# Reading an antibody interface on a YfcL family protein

The binder covered a largely helical surface of a YfcL family protein from Gammaproteobacteria, where aliphatic side chains lay among amides and charged groups. All structures and binding effects described here were computed, and none was measured.

Target sequence: MLNLEQLSDTAQEYFDGFVVNGTDDELFASGYLRGHVDLVVGTAMLEHTELTLDEVVENITSSVNKAIRNGELEQDDIKAVNTVLNSLLVHVSK

Starting antibody Fv: VH: QVQLVQSGAEVKKPGASVKVSCKASGYIFVLNLVHWVRQAPGQGLEWMGYINLNTGKTKYNEKFRGKATMTSDTSASTAYMELSSLRSDDTAVYYCARIEEVFGSFAYWGQGTTVTVSS VL: DIVMTQSPSTLSASVGDRVTITCKASQDVTPFLAWYQQKPGKAPKLLISDADDLESGVPSRFSGSGSGTEFTLTISSLQPDDFATYFCQQNFQLPWTFGQGTKLEIK

The two are predicted to dock like this:
């Protein structure tokens, strides 16, 4: 069973690493993604919804995609967000 | 090495059904989706939907709802697509395909399964 | 559904030519546009993702460009191996949709 609090902590630690060692693009992308991860995990914890890792990933991806469709990011920023999101997903699926 | 291996060609009569399989191996992306894409003879490509091999959750292109039923066997890493009430215009090559990253394109394709519906 | 319209439907060209294939989307899909090559009897092969990102192992003579609703695939110097059918595809919004295809034939 996926522990959402632990997942959130793991994601935050991962994003915090970019503050010290990240490029400007990585720092922007991690800050942007932190909001989306917090929304998905926080909503699930508040509603007492049990999620698999796949479902968390789908929800984060859907949340980011909706923001992109609403015009929140320019193309280079979208590519940076995609890169950091994919590396996060590799990290948390260990 | 990512591989998608599909079941062999099928010849069916109108009214019958067929079940196509797609066995996935070597894939390490956490979104464990198998997409299905069809191509009628001399025609373009049509996205049919996907199934998550881990959860069995599906999304269908509404054009194919009621015609196609996607299922999975998680332990075998295998996706299935059943086509019901076959008609001659269901004759096509059916592909399974996968992305390798979020917001990705179809980097991996099965070899295709030809389904021929004729009397 | 987002309609993807390719032009031309058939293109005749000679080895060494520069060719351009156009894909129009019925709404803005930037940058979620892919290009595929397909040869008879084979599955499609991904060439370009995200409008302009060349896939690993694809020759550098292939390039993608465009934004908004209009995208192009360019082959800078056509080789014999490039005679095939080409498809664009948007992966911005479900259902994902493909262009009708462009058949590239030897002149």
């Amino acid at each position: 069973m996926l522990n959402l609090e632990q997942l959130s902590d793991t994601a935050q630690e991962y994003f915090d690493g970019f503050v010290v060692n990240g490029t400007d693009d990585e720092l922007f992308a991690s800050g942007y993604l932190r909001g989306h991860v917090d929304l998905v995990v926080g909503t699930a914890m508040l509603e007492h919804t049990e999620l698999t890792l796949d479902e968390v990933v789908e929800n984060i991806t859907s949340s980011v995609n909706k923001a992109i469709r609403n015009g929140e990011l320019e193309q280079d920023d979208i590519k940076a967000v995609n890169t950091v999101l994919n590396s996060l997903l590799v990290h948390v699926s260990k | 090495q990512v591989q998608l291996v599909q079941s062999g060609a099928e010849v069916k009569k109108p009214g019958a059904s067929v079940k196509v399989s797609c066995k996935a191996s070597g894939y390490i992306f956490v979104l464990n989706l198998v997409h299905w894409v069809r191509q009628a003879p001399g025609q373009g490509l049509e996205w049919m939907g996907y199934i998550n091999l881990n959860t069995g959750k599906t999304k269908y292109n509404e054009k194919f709802r009621g015609k196609a039923t996607m299922t999975s066997d998680t332990s075998a890493s295998t996706a299935y697509m059943e086509l019901s009430s076959l008609r001659s215009d269901d004759t096509a090559v059916y592909y399974c395909a996968r992305i390798e990253e979020v917001f990705g394109s179809f980097a991996y394709w099965g070899q295709g399964t030809t389904v021929t519906v004729s009397s | 559904d987002i309609v993807m319209t390719q032009s031309p439907s058939t293109l005749s060209a000679s080895v060494g030519d520069r060719v351009t294939i156009t894909c129009k989307a019925s709404q803005d899909v930037t940058p979620f546009l892919a290009w595929y090559q397909q040869k008879p009897g084979k599955a499609p092969k991904l060439l370009i993702s995200d409008a302009d990102d060349l896939e690993s192992g694809v020759p550098s003579r292939f390039s993608g460009s465009g934004s908004g609703t209009e995208f192009t695939l360019t082959i800078s110097s056509l080789q014999p191996d490039d005679f095939a059918t080409y498809f664009c595809q948007q992966n911005f919004q479900l259902p994902w949709t493909f262009g009708q295809g462009t058949k590239l034939e030897i002149k």

Numbering runs sequentially along each chain, and binder residues are marked heavy or light.

At the start, heavy V30 and L31 in CDR-H1 flanked target V57, while heavy N52 and K57 in CDR-H2 engaged target E58. In CDR-H3, heavy V102 and F103 lay across target T61, V64, N82 and L85. The light chain covered target I68, R69, Q75 and I78, with light D52 and D53 forming salt bridges to target K79. Each step was made from, and compared with, the best design so far, called the baseline.

## Step 1

For predicted binding, heavy N52R, E101I and F103L with light P31F were strongly detrimental. Heavy N52 had hydrogen-bonded to target E58, and heavy F103 had rested against target T61, V64, N65 and N82. The variant could not be placed reliably, leaving its contacts unknown.

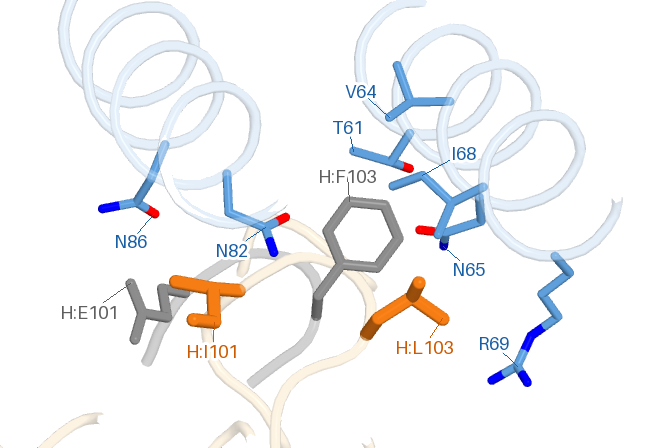
Heavy F103L and E101I, with old side chains gray, new ones orange, and target residues including T61, N82 and N86 blue. These views use one predicted model apiece and draw its polar contacts as dashes; a bond that most other predictions lack is treated as absent in the text.

## Step 2

With heavy F29M, V30I and V102I and light N91G in place, the binder was expected to bind better, and all four were carried forward.

The binder shifted on the target. Heavy I30 met target V57, L89 and V90, a hydrophobic patch suited to isoleucine. Heavy I102 kept valine's contact with target L85, but its backbone hydrogen bond moved from target N86 to R69. Light G91 also made a backbone bond to that arginine, where asparagine had made no lasting contact. These bonds may have outweighed the loss of heavy N52's bond to target E58.

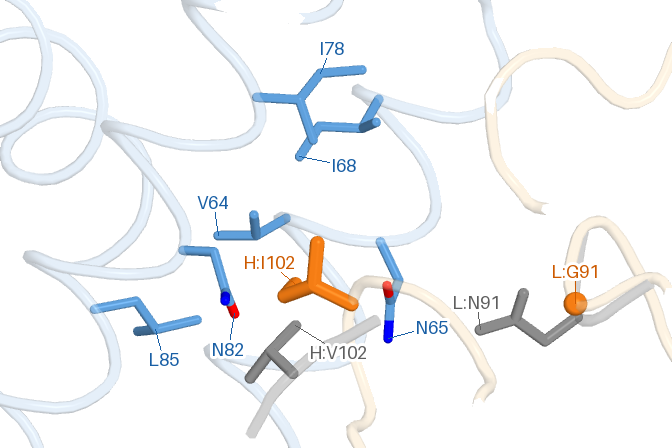
Heavy V102I and light N91G near target N65, N82 and L85, with the old binder laid onto the new pose.

## Step 3

Carrying heavy T55M and I102L with light P31Q and G91W, the binder was predicted to fall far below the baseline. No dependable pose emerged. Both residues newly bonded to target R69 had been replaced, possibly disturbing that arrangement.

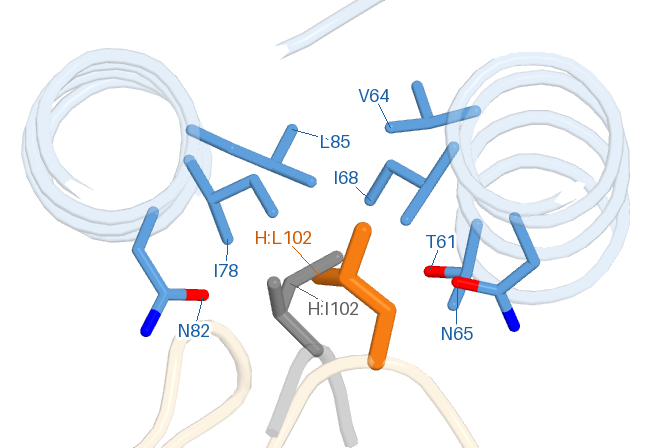
Heavy I102L among target V64, N82 and L85.

## Step 4

Following heavy L31A, I102E and F103H and light D53E, the modelled complex was much less stable, and its geometry was uncertain. Alanine shortened a side chain that had covered target V57, E58 and T61. Glutamate at heavy 102 may also have been costly to bury beside target L85.

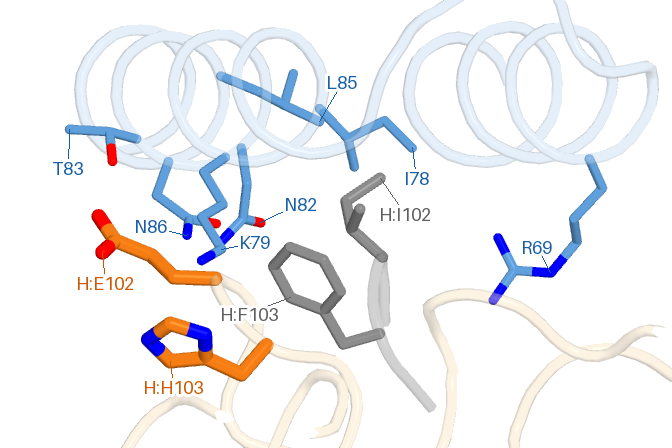
Heavy I102E and F103H overlaid on the earlier pose, near target I78 and L85.

## Step 5

The variant with heavy L31H, N54R, E101L and F103K behaved in prediction as a severely compromised binder. Its contacts were unresolved. Arginine might seem a natural partner for target D54, but the set also put polar groups where hydrophobic ones had covered target V57 and I78.

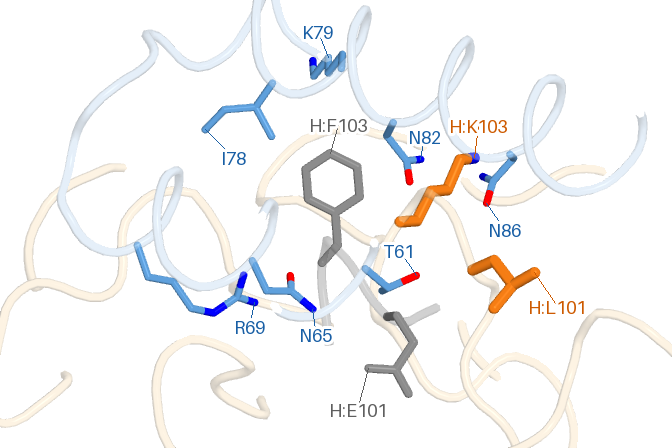
Heavy F103K and E101L on the earlier pose, beside target T61, I78 and K79.

## Step 6

When heavy M29F, I30V, T55Y and K57R were set against the baseline, predicted binding was far inferior. Two changes restored starting residues, and arginine kept the charge that had paired heavy K57 with target E58. With no trustworthy new pose, the contacts did not explain so large a loss.

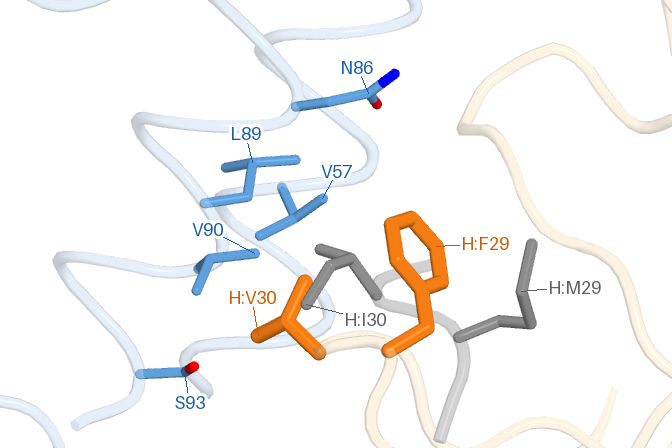
Heavy I30V and M29F beside target V57, L89 and V90.

## Step 7

As far as predicted binding went, heavy I30V and I102V with light G91Y and Q93E were roughly neutral, and the baseline stayed.

The pose shifted, and heavy V30 only grazed its patch. Heavy 102 and light 91 lost their backbone bonds to target R69, though light E93 now leaned on it. Heavy V102 bonded to target N86, heavy N52 to target E58, and heavy E101 to target N82. One set of polar contacts apparently compensated for another.

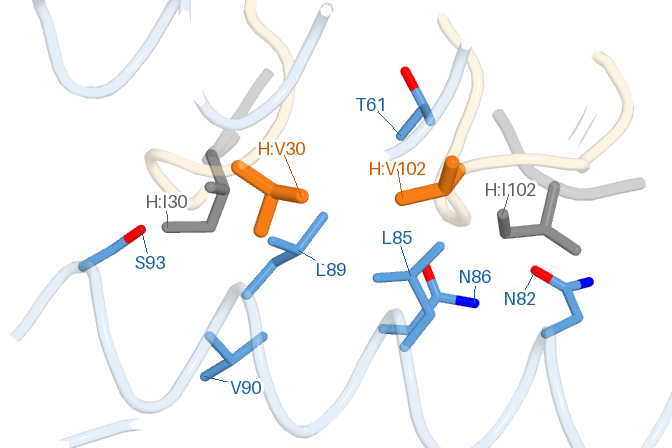
Heavy I102V and I30V near target L85, N86 and L89, with the old binder laid onto the new pose.

## Step 8

With heavy I30L and N52D and light F32Q and D53Y in place, expected binding was much worse. No clear placement emerged. Aspartate at heavy 52 may have repelled target E58, and glutamine removed the ring that had lain against target I68 and R69.

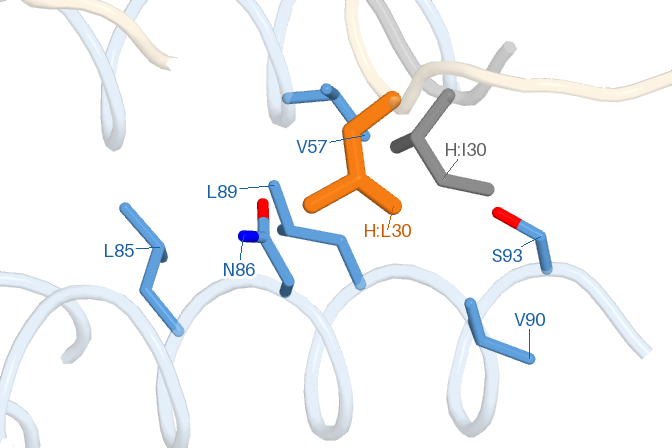
Heavy I30L on the earlier pose, near target V57, L89 and V90.

## Step 9

With heavy N54Y, T55Y, E100T and F103W included, the binder was predicted to underperform the baseline badly. Heavy N54 had hydrogen-bonded to target D54. Three larger side chains may have crowded the interface, although no reliable structure showed this.

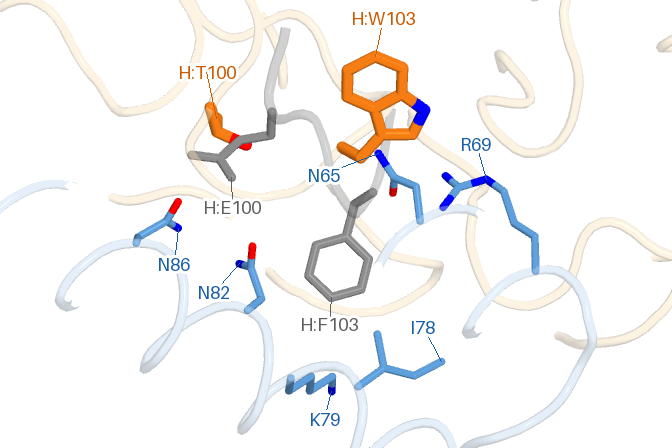
Heavy F103W and E100T on the earlier pose, near target I78, N82 and N86.

## Step 10

After heavy I30V, V34I, I102V and A107G, the computed complex was far less stable and poorly defined. Heavy 34 and 107 had made no persistent target contact. Since both valines had appeared in the neutral step 7, their effect may have depended on context, or the other changes may have altered loop support.

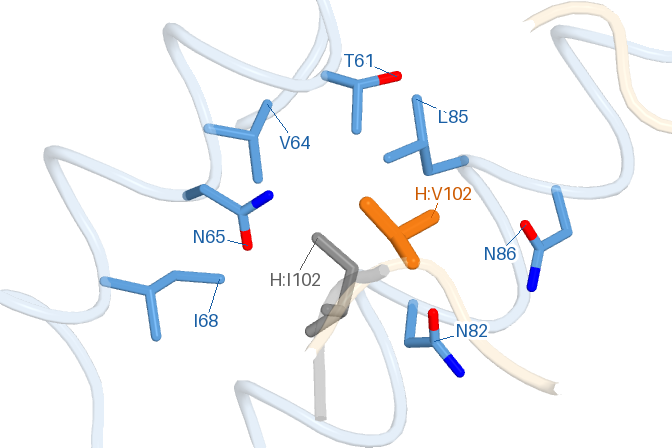
Heavy I102V on the earlier pose, among target N65, N82 and L85.

## Step 11

The variant with heavy E101L and F103L and light P31F and D50N was modelled as an improved binder and became the baseline.

Heavy L101 kept the contact with target T61 without bringing a charge against it. Heavy L103 retained only target N82, and light F31 only target Q75, while light F32 picked up target I78. Light N50 kept its backbone bond to target Q75 and added a bond to that residue's backbone. Light 50 and 52 both lost salt bridges to target K79, suggesting that neither was essential.

Heavy F103L and light P31F had also appeared in step 1, so a losing set need not condemn each member.

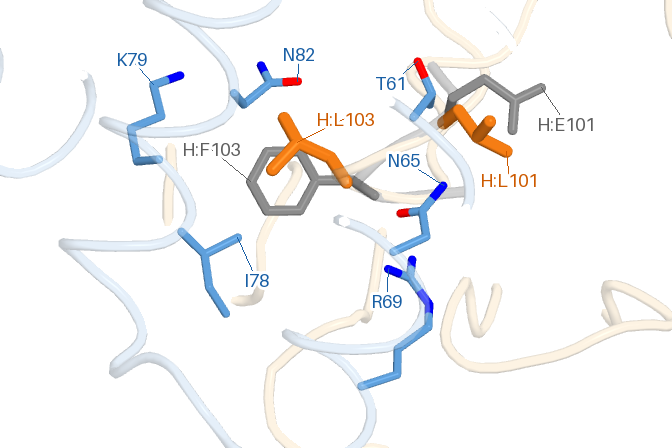
Heavy F103L and E101L beside target T61, I78 and N82.

## Step 12

Against the baseline, heavy L31K, I102L and L103T with light F92I gave markedly inferior predicted binding. The new contacts were uncertain. Heavy I102 had fitted against target V64, N82 and L85, and light F92 against target R69. Their replacements stayed hydrophobic but may have had unsuitable shapes.

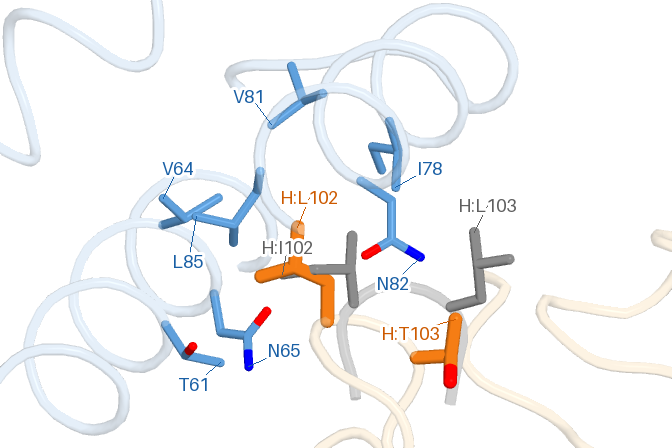
Heavy I102L and L103T near target V64, N82 and L85.

## Step 13

For computed binding, heavy L31Y and G104K with light F31L and G91P were highly detrimental, leaving no settled pose. Lysine may have brought positive charge near target R69, and proline may have constrained the backbone that had bonded to it.

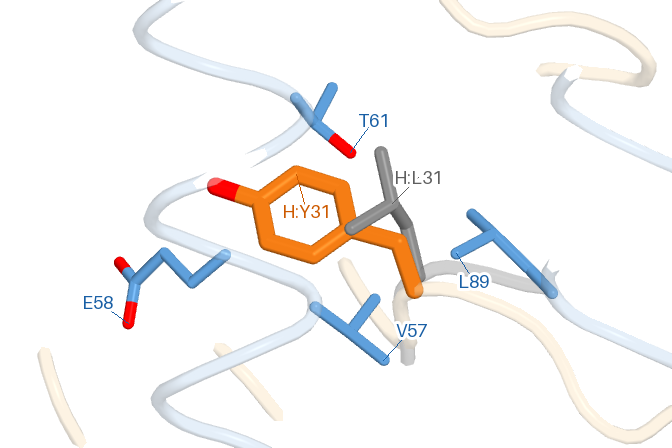
Heavy L31Y on the earlier pose, beside target V57, E58 and T61.

## Step 14

Given heavy L101Q and I102Q and light F31N and D53Y, the binder was expected to bind far worse. Its position was unresolved, but three hydrophobic contact residues had become amides, and light 53 could no longer form a salt bridge with target K79.

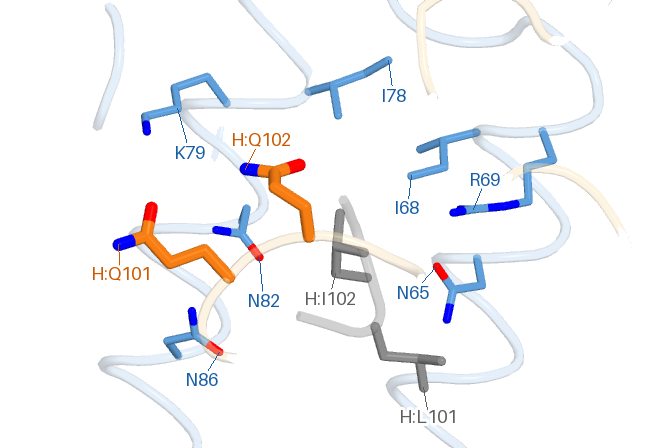
Heavy I102Q and L101Q on the earlier pose, near target N65, R69 and N82.

## Step 15

Bearing heavy L103Y and light D52T, D53L and F92G, the binder was predicted to trail the baseline widely. No convincing arrangement emerged. The light changes removed side chains that had engaged target Q75, K79 and R69, plausibly loosening that side of the interface.

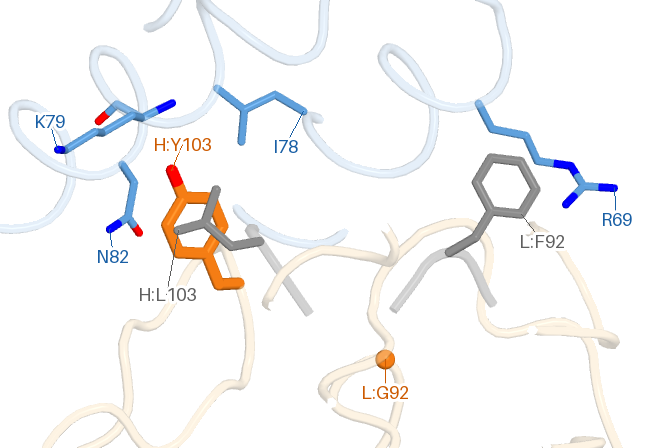
Heavy L103Y and light F92G near target R69, K79 and N82.

## Step 16

Following heavy M29T and T55H and light T30I and W96L, the modelled complex was more stable, and all four were kept.

Heavy T29 settled against target L89 and V90, where methionine had only brushed target S93. Heavy H55 turned a glancing contact with target D54 into packing and hydrogen-bonded to target E58. Light I30 newly reached target R69, while light 96 still lacked a steady contact. Together with new packing by heavy I30, these gains may have outweighed the loss of heavy N54's contacts with target D54 and heavy K57's salt bridge.

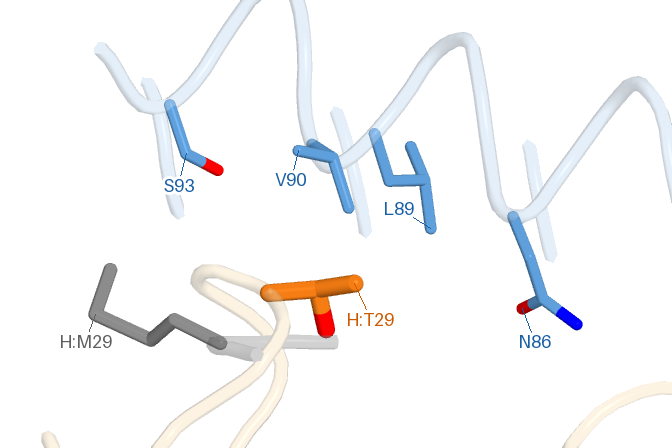
Heavy M29T beside target L89, V90 and S93.

## Step 17

The variant with heavy T29Y and I102V and light F31L and N50D was predicted to be a greatly weakened binder, with no reliable placement. Tyrosine may have fitted poorly against target L89 and V90, and aspartate's side chain could not donate a hydrogen bond to the backbone of target Q75.

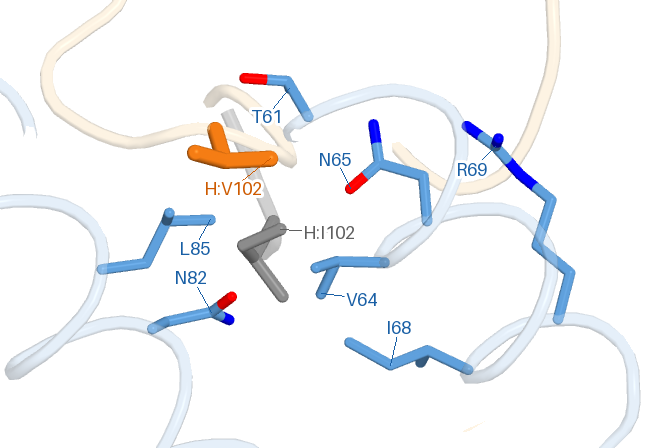
Heavy I102V among target V64, N82 and L85.

## Step 18

Compared with the baseline, heavy T29S with light F32W, A51V and F92L showed far inferior computed binding. Light F32 had lain against target I68, R69 and I78, and light F92 against the same arginine. Replacing both rings may have spoiled that fit, though the new contacts were undetermined.

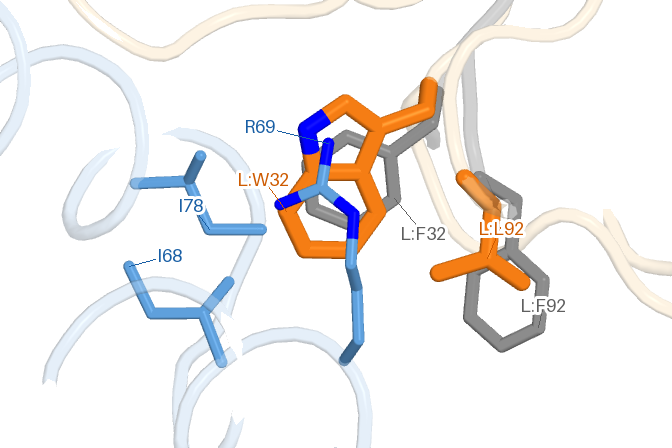
Light F32W and F92L on the earlier pose, beside target I68, R69 and I78.

## What the target wants

The best design came from step 16 and also incorporated steps 2 and 11. It was predicted to bind far better than the start, with moderate confidence in its interface.

Final sequence: VH: QVQLVQSGAEVKKPGASVKVSCKASGYITILNLVHWVRQAPGQGLEWMGYINLNHGKTKYNEKFRGKATMTSDTSASTAYMELSSLRSDDTAVYYCARIELILGSFAYWGQGTTVTVSS VL: DIVMTQSPSTLSASVGDRVTITCKASQDVIFFLAWYQQKPGKAPKLLISNADDLESGVPSRFSGSGSGTEFTLTISSLQPDDFATYFCQQGFQLPLTFGQGTKLEIK

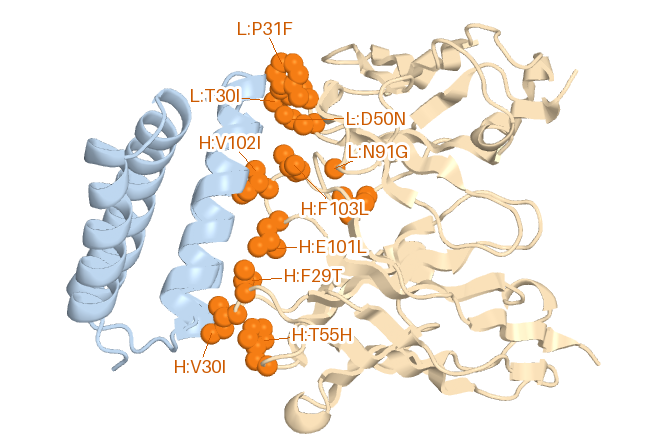
The final complex, with the target pale blue, the binder pale orange and side chains differing from the start as orange spheres.

On the heavy chain, the predictions favored aliphatic packing: heavy I30 and L31 around target V57, heavy L101 on target T61, heavy I102 against target V64 and L85, and heavy L103 on target N82. Compact heavy T29 suited target L89 and V90, while polar heavy N52 and H55 hydrogen-bonded to target E58.

They also favored surrounding target R69 with hydrophobic light I30 and aromatic light F32 and F92, supported by backbone bonds from light G91, light F92 and heavy I102. Target Q75 took packing from light F31 and hydrogen bonds from light N50 and D52, and target K79 paired with acidic light D53.

The predictions disfavored every set that replaced heavy L31 or light F32, D53 or F92, or put leucine or a polar residue at heavy 102. Because changes always came in groups, these preferences describe combinations, and no single change can take the credit or blame.